Scientist: The target is a UrcA family protein from Gluconobacter, possibly one domain of it: MIRFSTLLLCALSTASLALPLQAADAAPTGIGTSSTEIDLSSLDLTATRDWTIANQKIARASHAVCQKLIQDNWLPDTEAADCEQDAFSRAHEDLYALRDQQRTLHQSGHQNGHVLLALSAGK

The starting binder is a nanobody: QVQLQESGGGLVQAGGSLRLSCAASGSILGPIFVTWYRQAPGKQREWVATMFIDGHDDYASSVEGRFTLSRDNAKNTVYLQMNSLKPEDTAVYYCNLDTFPGDYWGQGTQVTVSS

Here is the predicted structure of the unmutated complex.
Amino acid sequence: MIRFSTLLLCALSTASLALPLQAADAAPTGIGTSSTEIDLSSLDLTATRDWTIANQKIARASHAVCQKLIQDNWLPDTEAADCEQDAFSRAHEDLYALRDQQRTLHQSGHQNGHVLLALSAGK
Amino acid sequence: QVQLQESGGGLVQAGGSLRLSCAASGSILGPIFVTWYRQAPGKQREWVATMFIDGHDDYASSVEGRFTLSRDNAKNTVYLQMNSLKPEDTAVYYCNLDTFPGDYWGQGTQVTVSS
């Protein structure tokens, strides 16, 4: 009858340090941070139409992550534009790198794999 | 509400130049990108060029090296400089501003390139 304090083994193995970064619809969970993942697997970034779509996706995600910080009072609304530009610029560099990688794969006859692009804002 | 006005179109001979303007009215907070499209008679609207806020510019292969984007933030205006124009550049040119909460289009400006 005395050993019940050791029964905390319903250990919520959801070690949540970075778990909020797992696959929510632009749902940030970090303290003072906001992040999302953008699935680009269906896009051929070397094709003009798909390149435009990919840029629209990262632009909208940049807005969403920064608006989440404002809504949660981590960012004043006067800093929205700088937040969005910074988030977009980092993701945009990654998007160019992904396009270069796809260009190389197409030249070697390989198909594109599963492509996720992480986008974040905050500190 | 944001309104966009394209201008600078006209009739020009092949090899000539035009500069299109896309002026925004209303309160616009730093759009992430501004895009030019064009539509020739009987064709679908096609992408021409995109200016990104981070300093990248992308161009359709059919216009790369001939068309150049620039911006005047004081006038809230984006420019498309079109050099070495060809008859196949004949179209109505539209600017598009993709920003939250919406996407905004101008009325278009006609460009006609005679051979």

With each chain numbered sequentially, how does it sit?

Colleague: It lies against a helical surface. The binder's CDR2 meets target residues including Phe88, His92 and Tyr96, while CDR1 reaches Gln56, Ala59, Glu84 and Phe88. CDR3 touches target His63, and framework Trp47 rests on target Thr48. All structures here are modeled, so every effect on binding is a prediction.

Scientist: What about His56 to Gln with Asp58 to Glu, in the binder's CDR2?

Colleague: His56 lies against target His92 and Tyr96 and hydrogen-bonds to Glu93, while Asp58 bonds to target Trp51 and Tyr96. The pair is strongly disfavored by the calculation. No reliable pose emerges, and either mutation could be responsible.

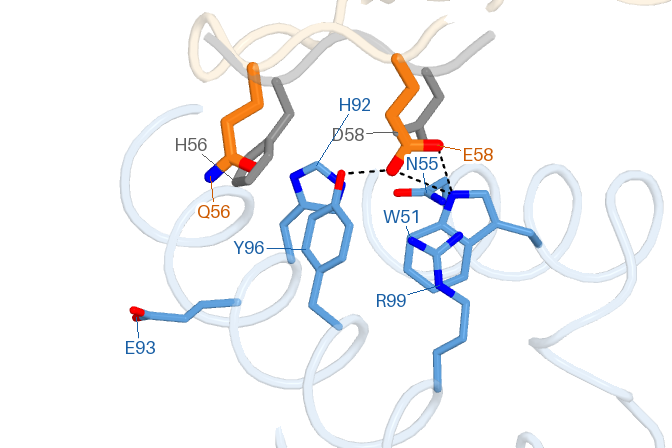
His56 to Gln and Asp58 to Glu near target Trp51, His92, Glu93 and Tyr96, with old side chains gray, new ones orange and target residues blue. The close-ups each come from a single predicted structure, whose polar contacts are dashed; the text goes by what most predictions agree on, which may be fewer bonds.

Scientist: And His56 to Arg?

Colleague: This replaces the ring beside target His92, Glu93 and Tyr96. The calculation disfavors it, leaving the placement uncertain. Arginine could in principle pair with Glu93, but its long, flexible chain may fit poorly.

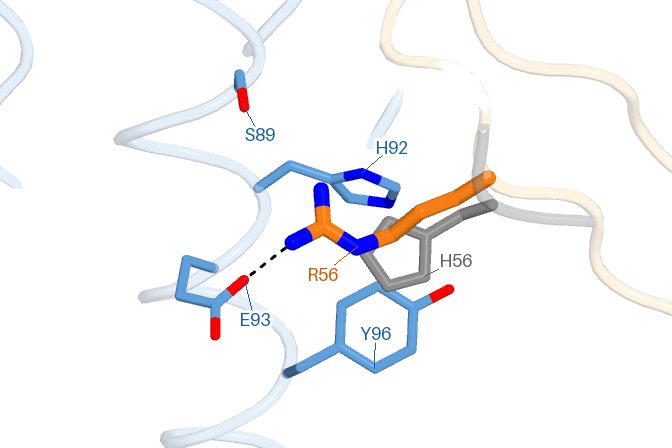
His56 to Arg near target His92, Glu93 and Tyr96.

Scientist: What happens with Ile53 to Arg and Phe100 to Tyr?

Colleague: Ile53 in CDR2 touches target Gln85, and Phe100 in CDR3 touches target His63. This step is heavily disfavored, with no dependable pose. Both mutations add polarity to nonpolar contacts, a possible cost I cannot divide between them.

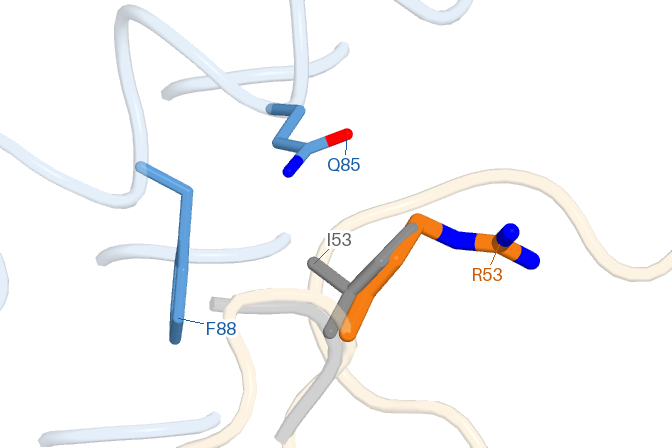
Ile53 to Arg near target Gln85 and Phe88, overlaid on the earlier pose.

Scientist: Next is Ile32 to Arg with Asp54 to Leu.

Colleague: CDR1's Ile32 contacts target Ala59, Glu84 and Phe88. CDR2's Asp54 sits against target Phe88, Ser89 and His92, hydrogen-bonding to the histidine. The calculation strongly disfavors the combination and finds no convincing arrangement. Arginine may crowd its site, and leucine cannot make that bond.

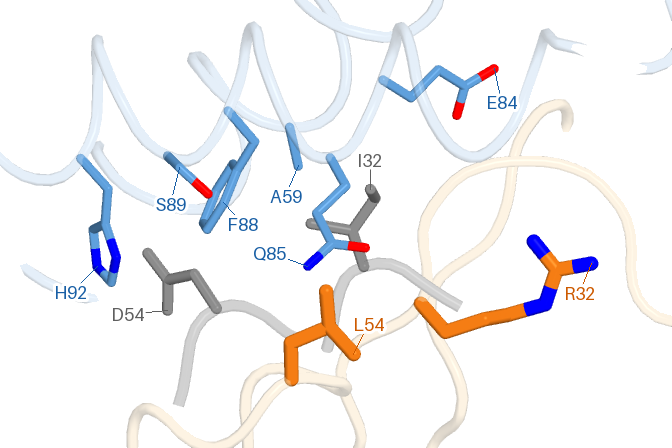
Ile32 to Arg and Asp54 to Leu near target Ala59, Glu84, Phe88 and His92, overlaid on the earlier pose.

Scientist: How about Phe52 to Met with Asp54 to Asn?

Colleague: Phe52 in CDR2 nestles against target Asn55, Phe88 and His92, the partner of Asp54's hydrogen bond. These mutations are sharply disfavored, and the pose is unresolved. Losing the ring, the charge or both could explain it.

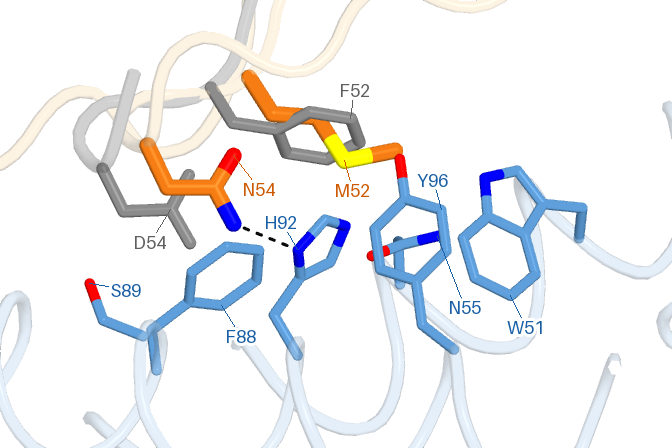
Phe52 to Met and Asp54 to Asn near target Asn55, Phe88, Ser89 and His92.

Scientist: What does His56 to Gln do alone?

Colleague: It removes the ring contacting target His92, Glu93 and Tyr96. It is disfavored, though less than when paired with Asp58 to Glu. Again there is no trustworthy pose. Glutamine can hydrogen-bond, so polarity alone seems insufficient.

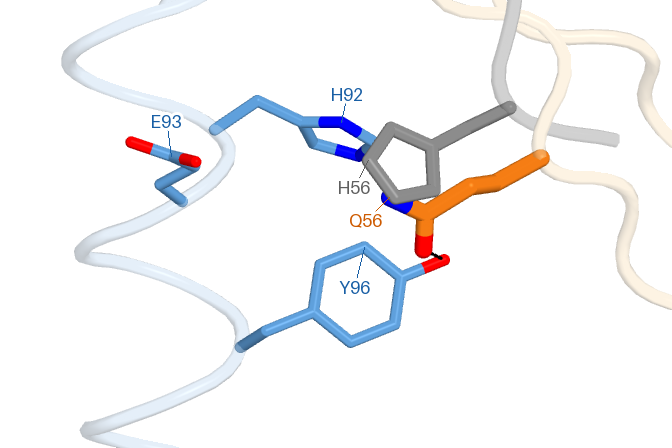
His56 to Gln near target His92, Glu93 and Tyr96.

Scientist: And Ile32 to Leu with Phe52 to Leu?

Colleague: Both original residues touch target Phe88, with Ile32 also reaching Ala59 and Glu84, and Phe52 reaching Asn55 and His92. The calculation disfavors this by a wide margin and cannot place the binder reliably. Both positions stay hydrophobic, suggesting that shape matters at one or both.

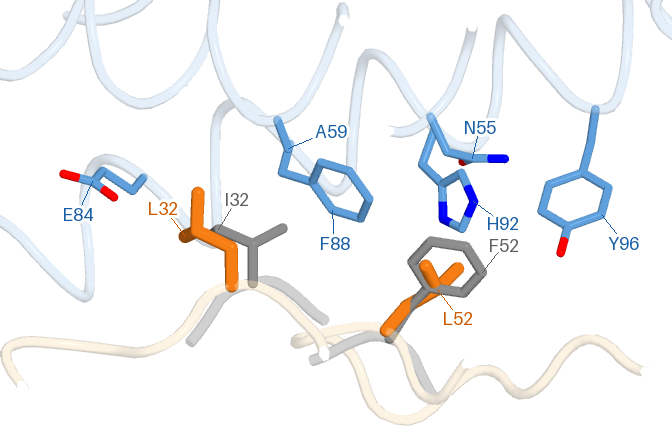
Ile32 to Leu and Phe52 to Leu near target Asn55, Ala59, Phe88 and His92, overlaid on the earlier pose.

Scientist: What of Asp54 to Tyr with Asp98 to Gln?

Colleague: Asp54 bonds to target His92, whereas Asp98 in CDR3 only grazes target Gln56 and Arg60. The step is disfavored, so the starting design remains the incumbent. The pose is uncertain. Tyrosine may be too bulky at 54, but its effect is not isolated.

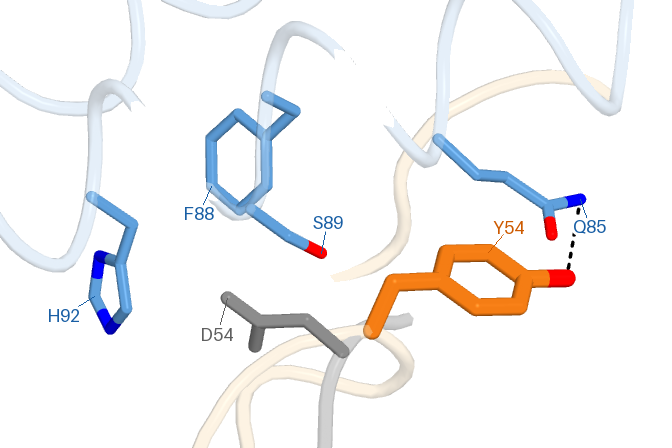
Asp54 to Tyr near target Phe88, Ser89 and His92.

Scientist: Then Asp98 to His with Pro101 to Ser, both in CDR3?

Colleague: Asp98 skims target Gln56 and Arg60, and Pro101 has no lasting target contact. The calculation favors this pair, which becomes the incumbent. His98 presses against target Gln56 and hydrogen-bonds to it, and binder Phe100 gains target Glu84. Ser101 makes no stable contact but might relax the loop, so either mutation could contribute.

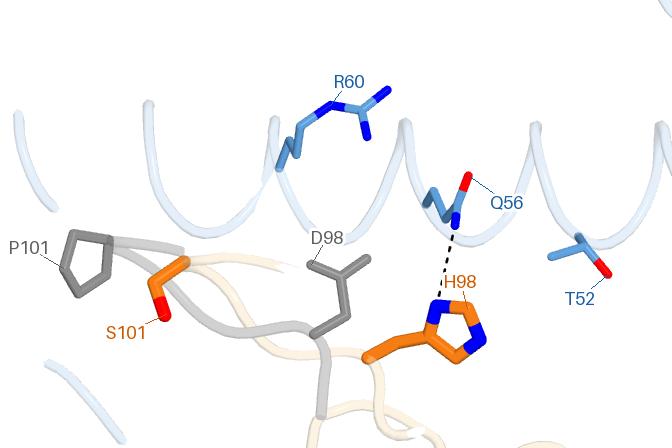
Asp98 to His and Pro101 to Ser, with target Thr52, Gln56 and Arg60.

Scientist: On that background, what about Asp54 to Phe with Asp58 to His?

Colleague: Asp54 touches target Ser89 and bonds to His92, and Asp58 bonds to target Trp51 and Tyr96. Replacing them is strongly disfavored, and no clear pose results. Rings probably substitute poorly for these short hydrogen-bond acceptors.

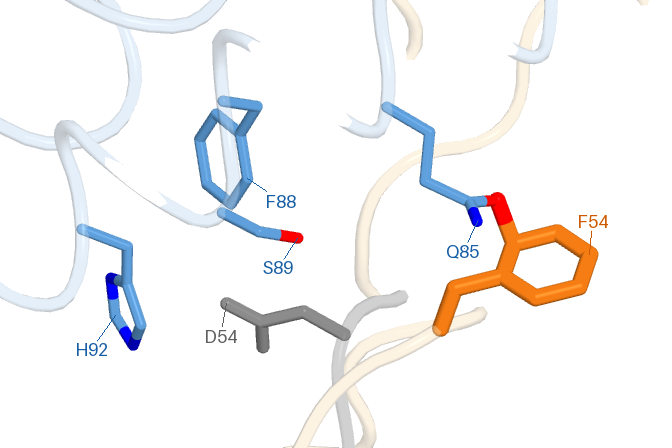
Asp54 to Phe near target Phe88, Ser89 and His92.

Scientist: And His56 to Ile?

Colleague: The histidine still contacts target His92 and Tyr96 and bonds to Glu93. Isoleucine is heavily disfavored, with no settled placement. Taken with glutamine and arginine, this suggests the site prefers a compact, flat, polar ring.

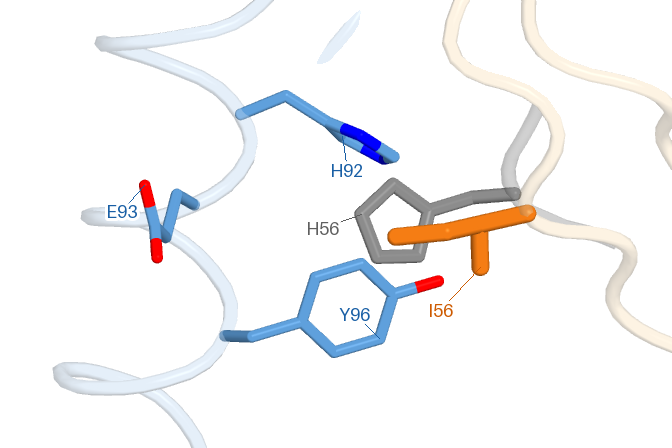
His56 to Ile near target His92, Glu93 and Tyr96.

Scientist: How does Phe52 to Leu fare alone?

Colleague: It takes away the ring against target Asn55, Phe88 and His92. The calculation strongly disfavors it and yields no credible pose. Aromatic packing probably matters here, consistent with the earlier pairs containing methionine or leucine at 52.

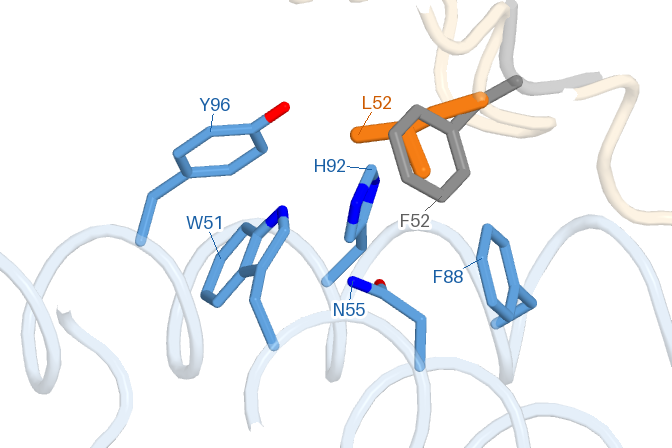
Phe52 to Leu near target Asn55, Phe88 and His92, overlaid on the earlier pose.

Scientist: What about Ile32 to Ala?

Colleague: In the incumbent, Ile32 leans on target Ala59 and Phe88. This mutation is strongly favored by the calculation and is carried forward. Ala32 keeps only the Phe88 contact, but binder Phe100 gains target Ser62 and Phe88, and binder Ser101 reaches target His63. The smaller side chain probably makes room for CDR3, which arginine and leucine would not.

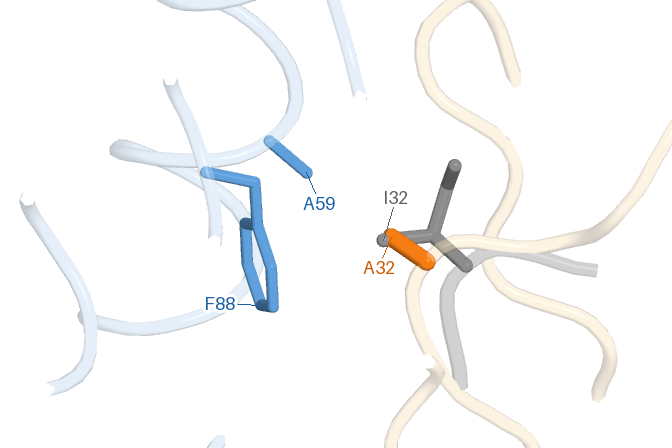
Ile32 to Ala near target Ala59 and Phe88.

Scientist: Next, His98 to Arg with Phe100 to Ile?

Colleague: His98 rests on target Gln56, and Phe100 now spans target Ala59, Ser62, Glu84 and Phe88. The pair is sharply disfavored, leaving the pose in doubt. Isoleucine may underfill the ring's site, and arginine may be repelled by target Arg60.

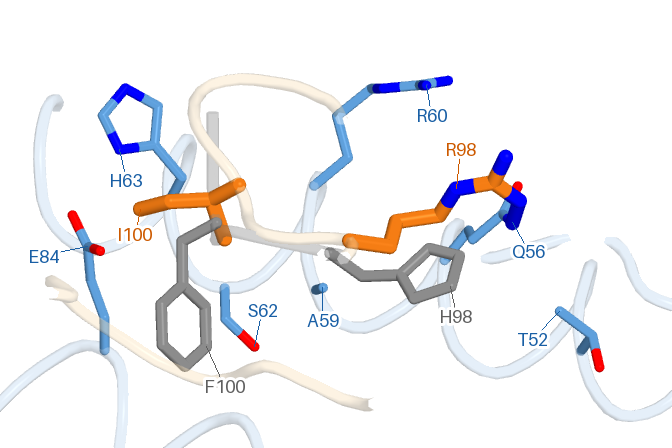
His98 to Arg and Phe100 to Ile near target Gln56, Ala59, Arg60, Ser62 and Glu84.

Scientist: And Leu29 to Ala, in CDR1?

Colleague: Leu29 only brushes target Ala81. The calculation disfavors the mutation. Ala29 has no persistent target contact, binder Ala32 loses target Phe88, and Phe100 loses target Ser62. Meanwhile, binder Asp54 gains contact with target Ser89, and His98 a bond to target Gln56. These mixed shifts do not clearly explain the result, though leucine may support the loop.

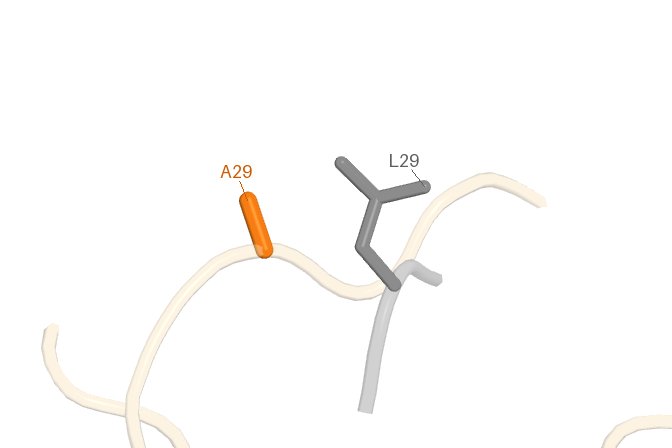
Leu29 to Ala, with the old binder overlaid on the new pose and no target residue close enough to draw.

Scientist: What about Pro31 to Ala with His98 to Phe?

Colleague: Pro31 in CDR1 has no consistent target contact, and His98 lies on target Gln56. Favored by the calculation, this pair becomes the incumbent. Ala31 stays off the target, while Phe98 covers target Gln56, Ala59 and Arg60. The backbones of binder Thr99, Phe100 and Gly102 gain hydrogen bonds to Arg60, although binder Asp103 loses its bond to Gln56. The larger ring may help seat CDR3, but Ala31 could also contribute.

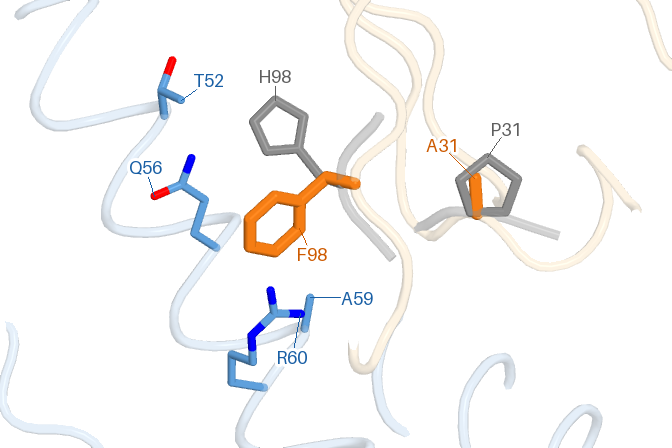
Pro31 to Ala and His98 to Phe, with target Gln56, Ala59 and Arg60.

Scientist: And Asp58 to Ala?

Colleague: Asp58 still hydrogen-bonds to target Trp51 and Tyr96. Alanine is strongly disfavored. It makes neither bond and only glances off target Thr52, while binder Asp54 loses its packing against target His92. Together with the pairs containing glutamate or histidine here, this suggests a need for a short carboxylate.

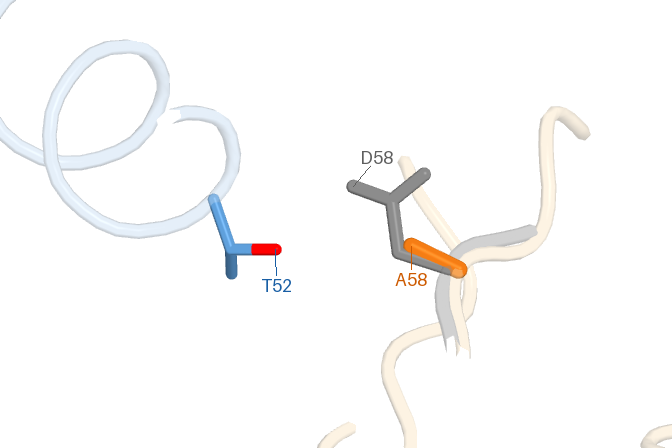
Asp58 to Ala near target Thr52, with the old binder overlaid on the new pose.

Scientist: Which design comes out best overall?

Colleague: The one carrying Pro31 to Ala, Ile32 to Ala, Asp98 to Phe and Pro101 to Ser. The calculation strongly favors it over the start, and its interface is confidently predicted. Its sequence is: QVQLQESGGGLVQAGGSLRLSCAASGSILGAAFVTWYRQAPGKQREWVATMFIDGHDDYASSVEGRFTLSRDNAKNTVYLQMNSLKPEDTAVYYCNLFTFSGDYWGQGTQVTVSS

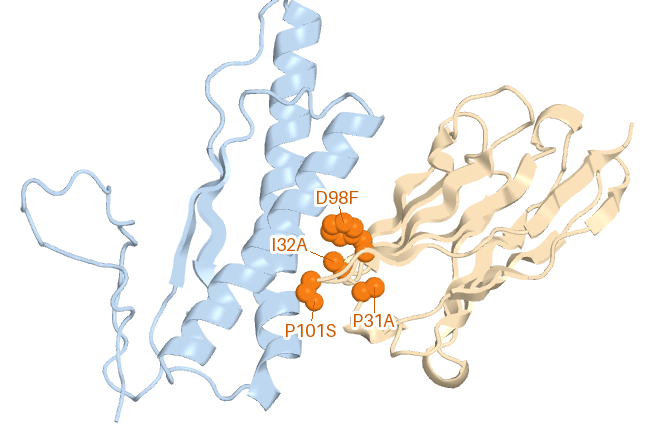
The final complex, with the target pale blue, the binder pale orange and side chains that differ from the start as orange spheres.

Scientist: So what does this target want from a binder?

Colleague: The predictions favor keeping CDR2 intact: aromatic Phe52 against target Asn55, Phe88 and His92, the His56 ring against target His92 and Tyr96, and short, acidic Asp58 bonding to target Trp51 and Tyr96. Asp54, bonded to target His92, and nonpolar Ile53 also look worth keeping, though they change only in pairs.

They also favor a small residue at binder position 32, apparently letting Phe100 settle between target Ala59, Ser62, His63, Glu84 and Phe88. The best design adds a ring at 98 and offers CDR3 backbone to target Arg60, though that evidence comes from paired mutations. What they advise against is bulk at 32, trimming Leu29 to alanine, and giving up CDR2's rings or short acids, even for chemically similar residues.